Designing an antibody Fv against the flagellar protein FliT

Target, FliT from Chlamydiia bacterium (possibly one domain; residues unprefixed): MEKLFYEIESTIDQLISNAQVLHRIAFDEGYADESDALRKMQESLLCRLIERDQQLEAFGLKDNLTEKFQIIEEKLSYFSHLNHQLVNKTFQHYSKS

Starting Fv (heavy chain H: and light chain L:, each numbered sequentially): VH: QVQLVQSGAEVKKPGSSVKVSCKASGGSRIDYYISWVRQAPGQGLEWMGWITPISGRTNYAQKFQGRVIITADESSNTAYMELNSLKSEDTAVYYCAKTYLIIDFDDTDEPPPDALIWGQGTMVTVSS VL: DIVLTQTPLSLPVSLGDQASISCRSSQSLGLLGLLSYLHWYLQKPGQSPKLLIYKASNRASGVPDRFSGSGSGTDFTLKISRVEAEDLGVYFCSQSLLLQPITFGAGTKLELK

Here is the predicted structure of the unmutated complex.
Amino acid sequence: MEKLFYEIESTIDQLISNAQVLHRIAFDEGYADESDALRKMQESLLCRLIERDQQLEAFGLKDNLTEKFQIIEEKLSYFSHLNHQLVNKTFQHYSKS
Amino acid sequence: QVQLVQSGAEVKKPGSSVKVSCKASGGSRIDYYISWVRQAPGQGLEWMGWITPISGRTNYAQKFQGRVIITADESSNTAYMELNSLKSEDTAVYYCAKTYLIIDFDDTDEPPPDALIWGQGTMVTVSS
Amino acid sequence: DIVLTQTPLSLPVSLGDQASISCRSSQSLGLLGLLSYLHWYLQKPGQSPKLLIYKASNRASGVPDRFSGSGSGTDFTLKISRVEAEDLGVYFCSQSLLLQPITFGAGTKLELK
């Protein structure tokens, strides 16, 4: 149980780090290959997160509210915020064209 | 806001190929997939595959692997679906549909990033 | 592939009736219990599908408040509080869980008695 929560939190931390780098370089032509790699990494990390979530459900652990669930929710909200900022920057960047 | 405009209806003979276009207007070009979905007369919806127009990455449904080619031209904001070795069973309306790549975990007032926005459809009829 | 099972497949109604349509998924469409990647579309004859509800319960822009969605995990429901003539057509659920082929329910035809 605690190992599974640790893996989930670690995966979310990696998603956040990945999004922070992507946010900094997304529209820099000198980093186009890195931007593609970060998007592929995002997909891989999301797959891992989905797998761990399915394990939580299989063990019937989702009904146990803990301090770790609150931390996970806060981190996911921050990740969503980063993605919304990136979407907004994408619209701004291409609307200039 | 976002519109997907598809090419016109086509009548094809068995054994030939069809290539349907889907031009996107408005919205971002970098953060979405273009999916292709078909619907035979009186039948349900069947996902064929998608492409990320920026990178050209594709994913095909197993049923269509080897017969479908999905491509994109970023400069014209147009995606294409080519279906080869046509059979009468391929008679259907072919839709392109857009979904954003970005996944979020918040409810927002922004466009739904993970729901499909559909083109008008292209009727393809395969007959002798 | 994720299988979506809709019930009923046909739903005859009178105008003004309440209507309820169920969609069941072969696996959970939620992530960490927070969101559900289940969407509802209406397809009127001769038209492409139009988005009604996204992420289980959020109405798309311009959708009247007589439409509501609910559910989580594997069980989802679309409700229409008072059916109007413009609501007739075929309702589909669809899932877009990341890294899965997009799949659709078989549809529910909402039609007059």

All structures and binding effects described here were computed, not measured.

1. Binding-wise, the H:E110Y, L:L31V mutant was predicted to be essentially unchanged. In CDR-H3, the glutamate had only grazed H84, whereas tyrosine lay against H84 and N88 and hydrogen-bonded to N88. In CDR-L1, leucine had covered L49, I50 and D53, but the shorter valine reached only L49, and L:S28 lost its hydrogen bond to E57. Gains and losses may have cancelled. The starting design remained the running best.

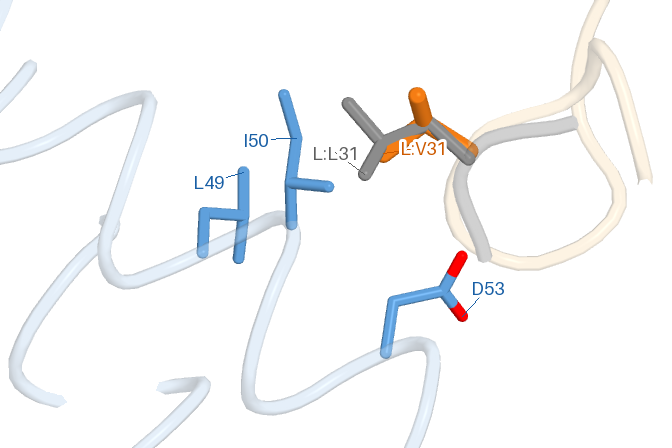
L:L31V beside L49, I50 and D53, with the old side chain gray, the new one orange and target residues blue. In every panel, a dashed line is a polar contact in that particular model; a bond that most other predictions lack is treated as absent in the text.

2. The binder was altered by H:S28T, H:D31E and L:L34I. Its predicted grip was thereby kept about as it was. In CDR-H1, threonine gave up the serine's faint contacts, and glutamate preserved the salt bridge to R39 but not the hydrogen bond to T90. Nearby, H:I30 settled against V87. L:I34 met E73 as leucine had. These conservative changes largely preserved the chemistry, and none was kept.

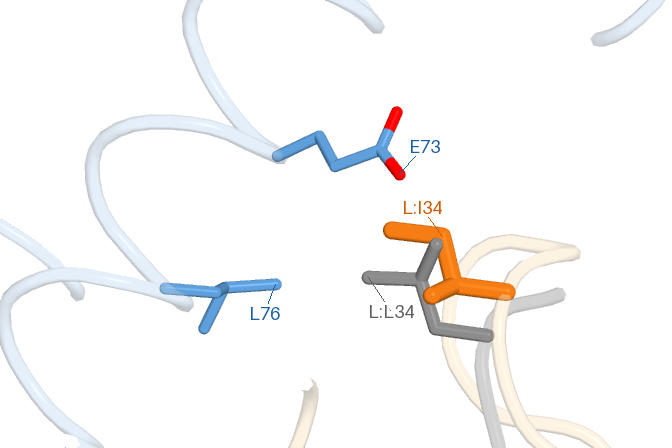
L:L34I with target residues E73 and L76.

3. Put simply, H:I54K, H:D106Y and H:T108N made the binder stick less tightly in the prediction. H:I54 in CDR-H2 had made no lasting contact, while H:D106 and H:T108 in CDR-H3 had only brushed S80 and H84. The mutant could not be placed reliably on the target, and the old contacts did not explain the decline.

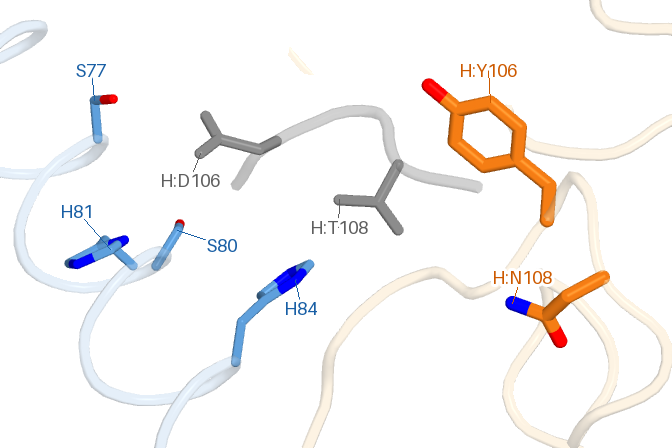
H:D106Y and H:T108N near S77, S80, H81 and H84, with the mutant laid onto the earlier design's pose.

4. Grafting H:Y33M, H:F105A and L:L32E onto the running best loosened its modelled grip. H:Y33 had been marginal, near E43, but H:F105 had rested on L76 and F79, and L:L32 on I8, D53 and L76. With no trustworthy pose for the mutant, the causes were inferred: alanine removed a large hydrophobic surface, and glutamate brought negative charge into a greasy site beside the acidic D53.

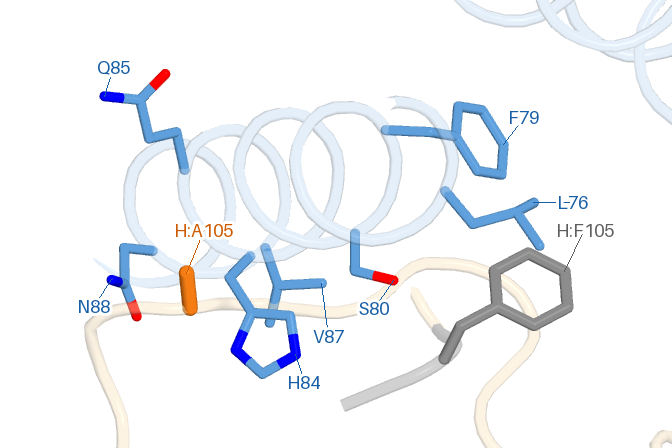
H:F105A near L76, F79, S80 and H84, with the mutant laid onto the earlier design's pose.

5. The affinity prediction for H:R29L with H:D31N showed no real departure from the running best. Leucine abandoned the arginine's contact with Y94, and neutral asparagine lost the R39 salt bridge and only skimmed T90. The L:S28 bond to E57 also disappeared. Apparently these contacts contributed little in this design, a reminder that an exposed salt bridge competes with water.

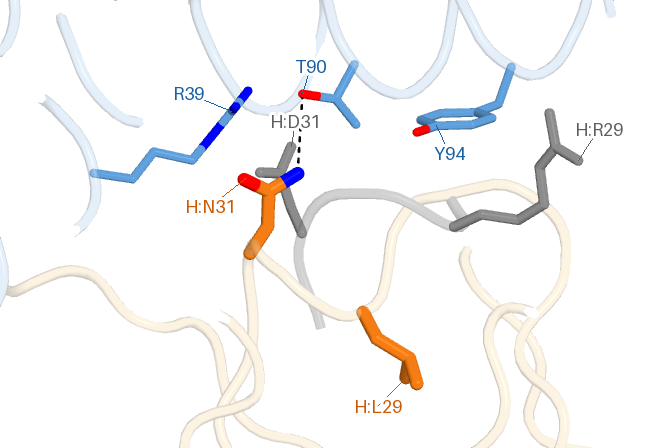
H:D31N and H:R29L with target residues R39, T90 and Y94.

6. Binding-wise, the H:R29N, H:D31E, L:L32E mutant was predicted to be impaired. Its pose was too uncertain to read contacts from. H:D31E had been tolerated in mutant 2, as had losing H:R29 in mutant 5, so suspicion fell on L:L32E, shared with mutant 4. Burying a carboxylate among I8, L76 and D53 would be costly, though this change was never tested alone.

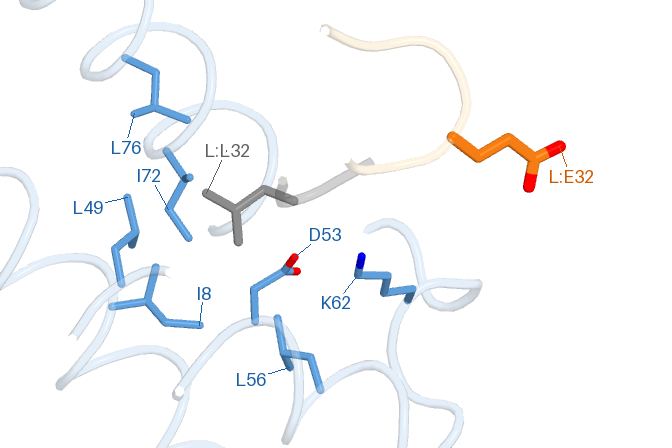
L:L32E near I8, L49, D53 and L76, with the mutant laid onto the earlier design's pose.

7. The binder was altered by H:I30D, H:T108V and L:L32F, and its computed grip stayed much the same. Phenylalanine retained the leucine's contacts, including the backbone hydrogen bond to D53, and extended to L49 and L56. H:V108 leaned on H84, while H:D30 remained peripheral. H:D106 gained a hydrogen bond to S77 as L:S28 lost its bond to E57. The L:32 site seemed to accept a larger hydrophobic group without obvious reward.

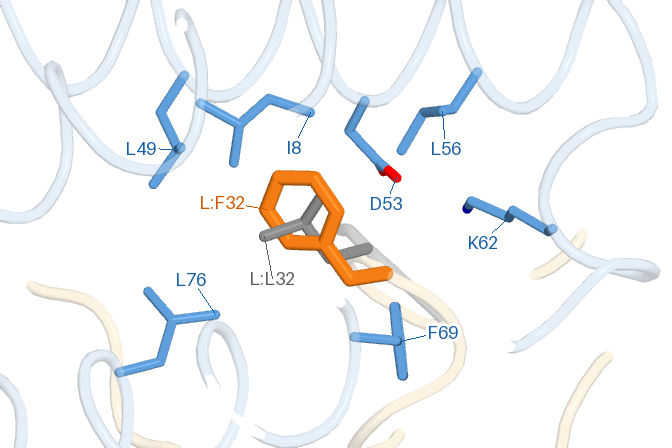
L:L32F among I8, L49, D53, L56 and L76.

8. Put simply, H:S28Y, H:E110T and L:G30T left the binder predicted to stick about as before. The new side chains only glanced off Y94, H84 and D53, respectively, much like the old ones. Elsewhere, L:L98 reached I50, while L:L32 slipped off L76 and L:S28 off E57. Added bulk at these fringes found little to hold.

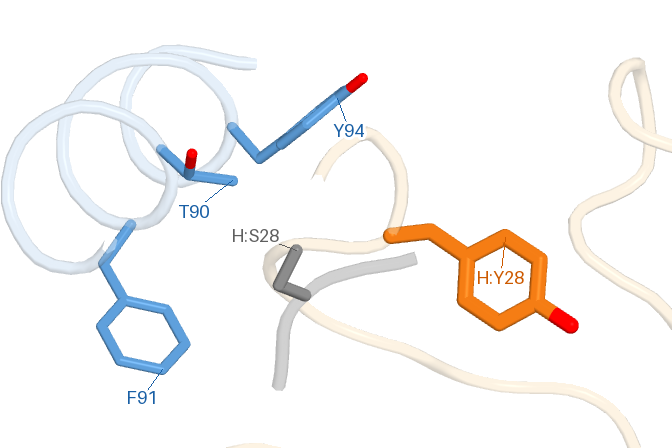
H:S28Y with target residues T90, F91 and Y94.

9. Grafting L:L31V, L:L34V and L:L98D onto the running best weakened its predicted hold, and no dependable pose emerged. The leucines had covered the L49–I50 patch, E73 and L46, respectively. Since L:L31V had been tolerated in mutant 1, likelier causes were the charged aspartate in CDR-L3 facing hydrophobic L46, or the combined shortening of the CDR-L1 side chains.

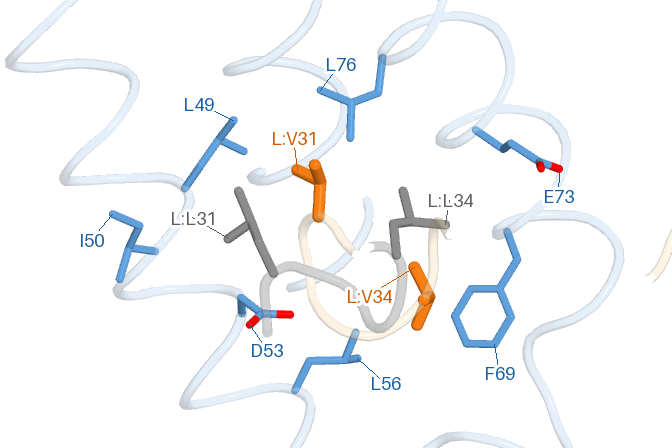
L:L31V and L:L34V near L49, I50, D53, E73 and L76.

10. The affinity prediction for H:R29Y, H:P112L and L:G33R was an improvement over the running best. H:P112 had made no stable contact, but leucine reached V87 and N88, plausibly extending the hydrophobic footprint of CDR-H3. Neither H:Y29 nor L:R33 held the target steadily, although the arginine at H:29 had lain against Y94. H:T52 gained a hydrogen bond to E43 and L:Q100 met I50, while L:L31 left I50, L:L99 left C47 and L:S28 left E57. Credit could not be divided, and all three changes were carried forward.

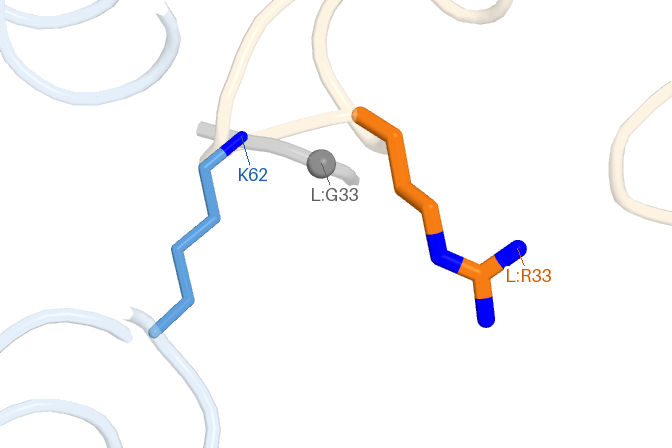
L:G33R with target residue K62.

11. Binding-wise, the H:I103V, L:L29P mutant was predicted to be greatly improved. The smaller valine kept F79 but released L46, and its backbone hydrogen bond moved from S80 to N83. L:29 stayed off the target before and after. H:I54 came against R39 and L:L99 regained C47, while H:V2 left F91 and L:L98 left L46. These exchanges hardly explained so large a gain; perhaps valine reseated CDR-H3, or proline stiffened CDR-L1. This became the running best.

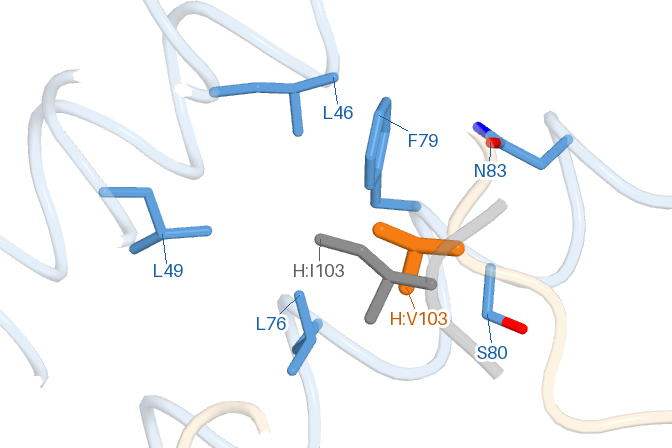
H:I103V among L46, F79, S80 and N83.

12. The binder was altered by H:D31G and L:L31I. Its modelled grip was thereby loosened. Glycine erased both packing and the salt bridge with R39, and isoleucine traded L49 for I50 and L76. Because mutant 5 had tolerated losing that bridge, albeit in an earlier background, extra loop flexibility or the shifted light-chain packing could equally have been responsible.

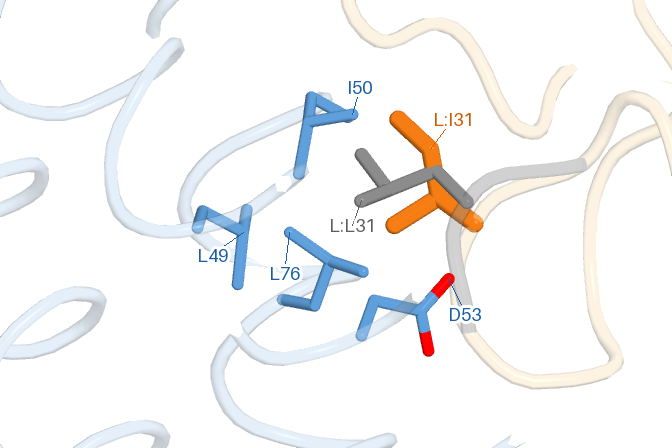
L:L31I with target residues L49, I50, D53 and L76.

13. Put simply, H:T52P, H:D109L and L:L99R made the binder stick far less tightly in the prediction. Proline, lacking threonine's hydroxyl, lost the hydrogen bond to E43. L:L99 had spanned E43, L46 and C47, but arginine retained only C47. H:L109 gained packing against S80, H81 and H84, yet H:D104 lost its hydrogen bond to H84. The losses around E43 and L46 probably outweighed the new packing.

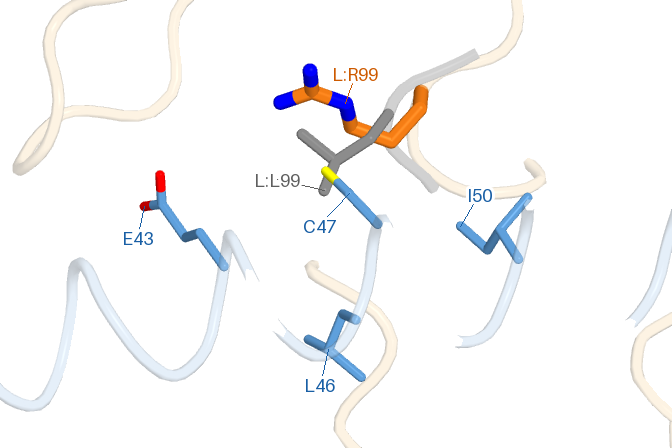
L:L99R with target residues E43, L46, C47 and I50.

14. Grafting H:D106I, L:G30Q and L:L31F onto the running best loosened its predicted grip. Isoleucine found S80, where aspartate had made no lasting contact, and glutamine stayed marginal beside D53. Phenylalanine spread from L49 onto I50 and D53. However, H:V103 came off F79 and H:I54 off K40, suggesting that the added bulk disturbed the fit elsewhere.

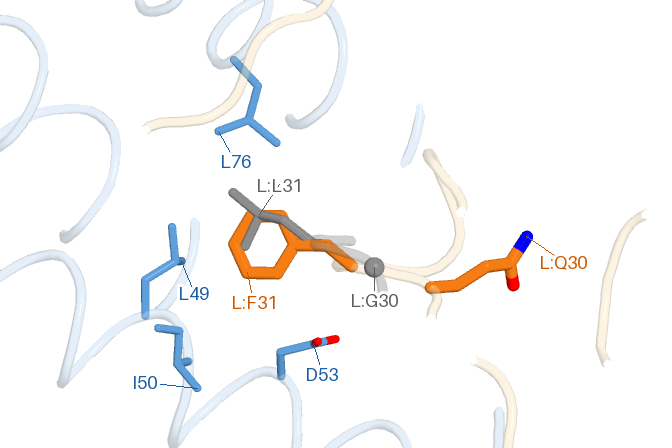
L:L31F and L:G30Q near L49, I50, D53 and L76.

15. The affinity prediction for H:Y29N, H:D31E and H:T52P was a steep decline from the running best. In this comparison the tyrosine had lain against L22, A26 and F27, though its placement varied between models; asparagine merely brushed T90 and F91. Glutamate kept the R39 salt bridge, and L:Q100 lost a hydrogen bond to Q54. Proline again broke the bond to E43. Its presence in both this mutant and mutant 13 implicated H:T52P without isolating it.

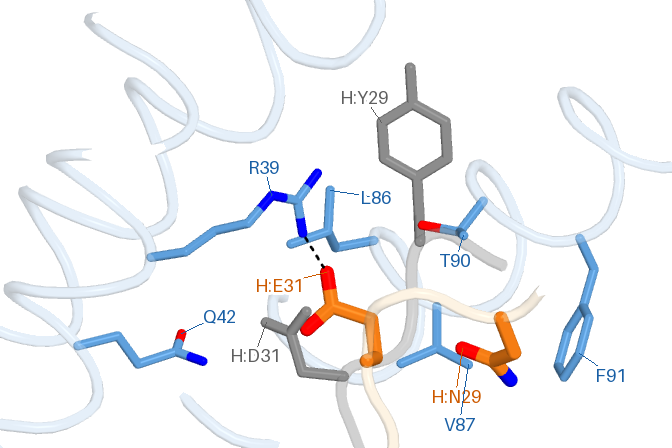
H:Y29N and H:D31E near R39, T90 and F91, with the old binder laid onto the new pose.

16. Binding-wise, the H:S28P, H:P53R, L:L97Y mutant was predicted to be improved. Proline nestled against T90, F91 and Y94, where serine had made only fleeting contact. Threonine and tyrosine had not managed this earlier, so the compact, rigid ring may have suited that aromatic patch. In CDR-L3, tyrosine kept the leucine's contact with I50 and added a hydrogen bond to D53. H:R53, like the proline before it, stayed off the target. H:Y29, H:I30 and H:I54 gained R39, F91 and E43, respectively. All three changes were kept.

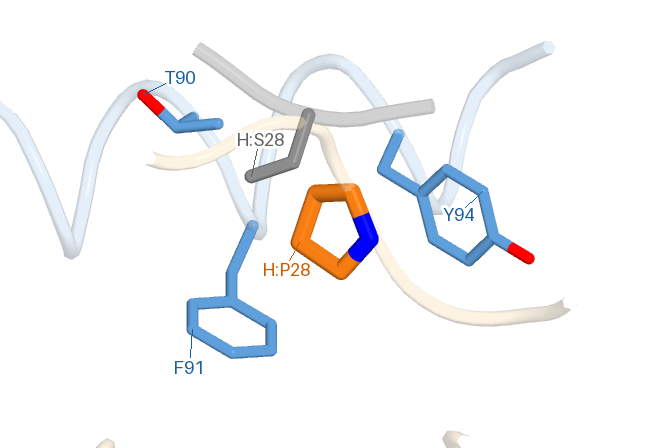
H:S28P with target residues T90, F91 and Y94, with the old binder laid onto the new pose.

17. The binder was altered by H:P113F, H:D114N and L:L98I, and its computed grip was loosened. Unlike the proline, phenylalanine reached V87 and F91, but H:L112 lost V87, as though the neighbours competed for it. H:114 remained out of contact. L:I98 met I50 as leucine had, although L:Q100 lost packing with Q54. Removing the proline may also have unsettled CDR-H3.

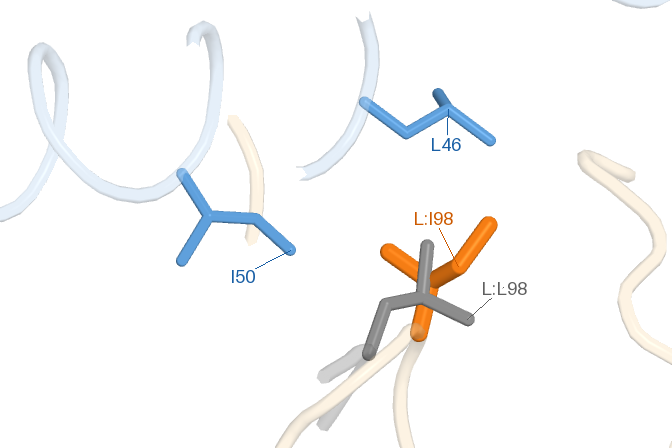
L:L98I with target residues L46 and I50.

18. Put simply, H:F105I and L:L98I left the binder predicted to stick about as before. H:I105 exchanged L76 for S77 while keeping its packing and backbone hydrogen bond at S80, so the aromatic ring appeared dispensable. L:I98 again held I50. H:V103 and L:S28 gained backbone bonds to S80 and E57, while H:I102 left N83 and H:D109 lost its bond to H84. This result pointed to the heavy-chain changes as the likelier trouble in mutant 17. Neither change was kept.

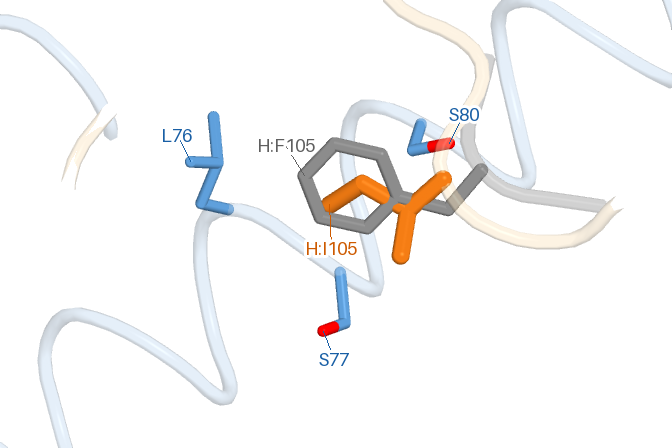
H:F105I with target residues L76, S77 and S80.

The best design overall was mutant 16, predicted to bind far better than the start, with a confidently modelled interface. It carried H:S28P, H:R29Y, H:P53R, H:I103V, H:P112L, L:L29P, L:G33R and L:L97Y.

Final sequence: VH: QVQLVQSGAEVKKPGSSVKVSCKASGGPYIDYYISWVRQAPGQGLEWMGWITRISGRTNYAQKFQGRVIITADESSNTAYMELNSLKSEDTAVYYCAKTYLIVDFDDTDEPLPDALIWGQGTMVTVSS VL: DIVLTQTPLSLPVSLGDQASISCRSSQSPGLLRLLSYLHWYLQKPGQSPKLLIYKASNRASGVPDRFSGSGSGTDFTLKISRVEAEDLGVYFCSQSYLLQPITFGAGTKLELK

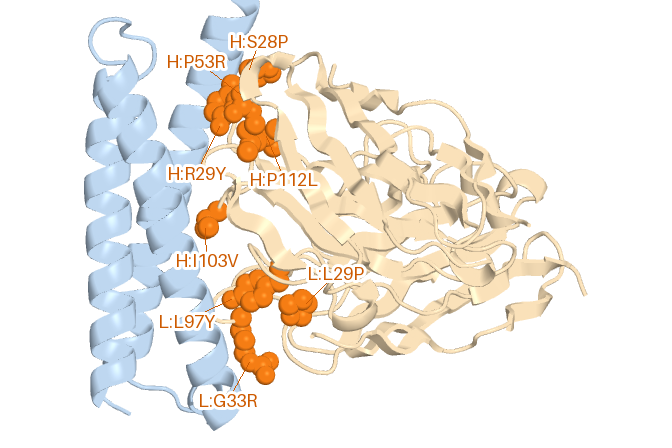
The whole final complex, with the target pale blue, the binder pale orange and side chains that differ from the start as orange spheres.

The predictions favored hydrophobic coverage of FliT's helices, supported by well-placed hydrogen bonds. On the light chain, they favored leucines at L:31, L:32 and L:34 around L49, F69 and L76, with phenylalanine tolerated at L:32. Aliphatic side chains suited L:98 and L:99 over L46, C47 and I50, and tyrosine at L:97 could both cover I50 and bond to D53.

On the heavy chain, they favored a compact valine at H:103 against F79, phenylalanine or isoleucine at H:105, and backbone hydrogen bonds from these positions to N83 and S80. The V87–F91–Y94 surface took nonpolar partners: H:I102, H:L112, H:I30 and H:P28. Polar partners suited H84, met by H:D104 and H:D109, and E43, met by H:T52, H:S55 and H:R57.

The predictions argued against charge at L:32, L:98 or L:99, proline at H:52, glycine at H:31, alanine at H:105, and extra bulk at L:31 or H:113. Each of these came with other changes, so all remain inferences. Extra contacts were often no help when existing ones were lost alongside them.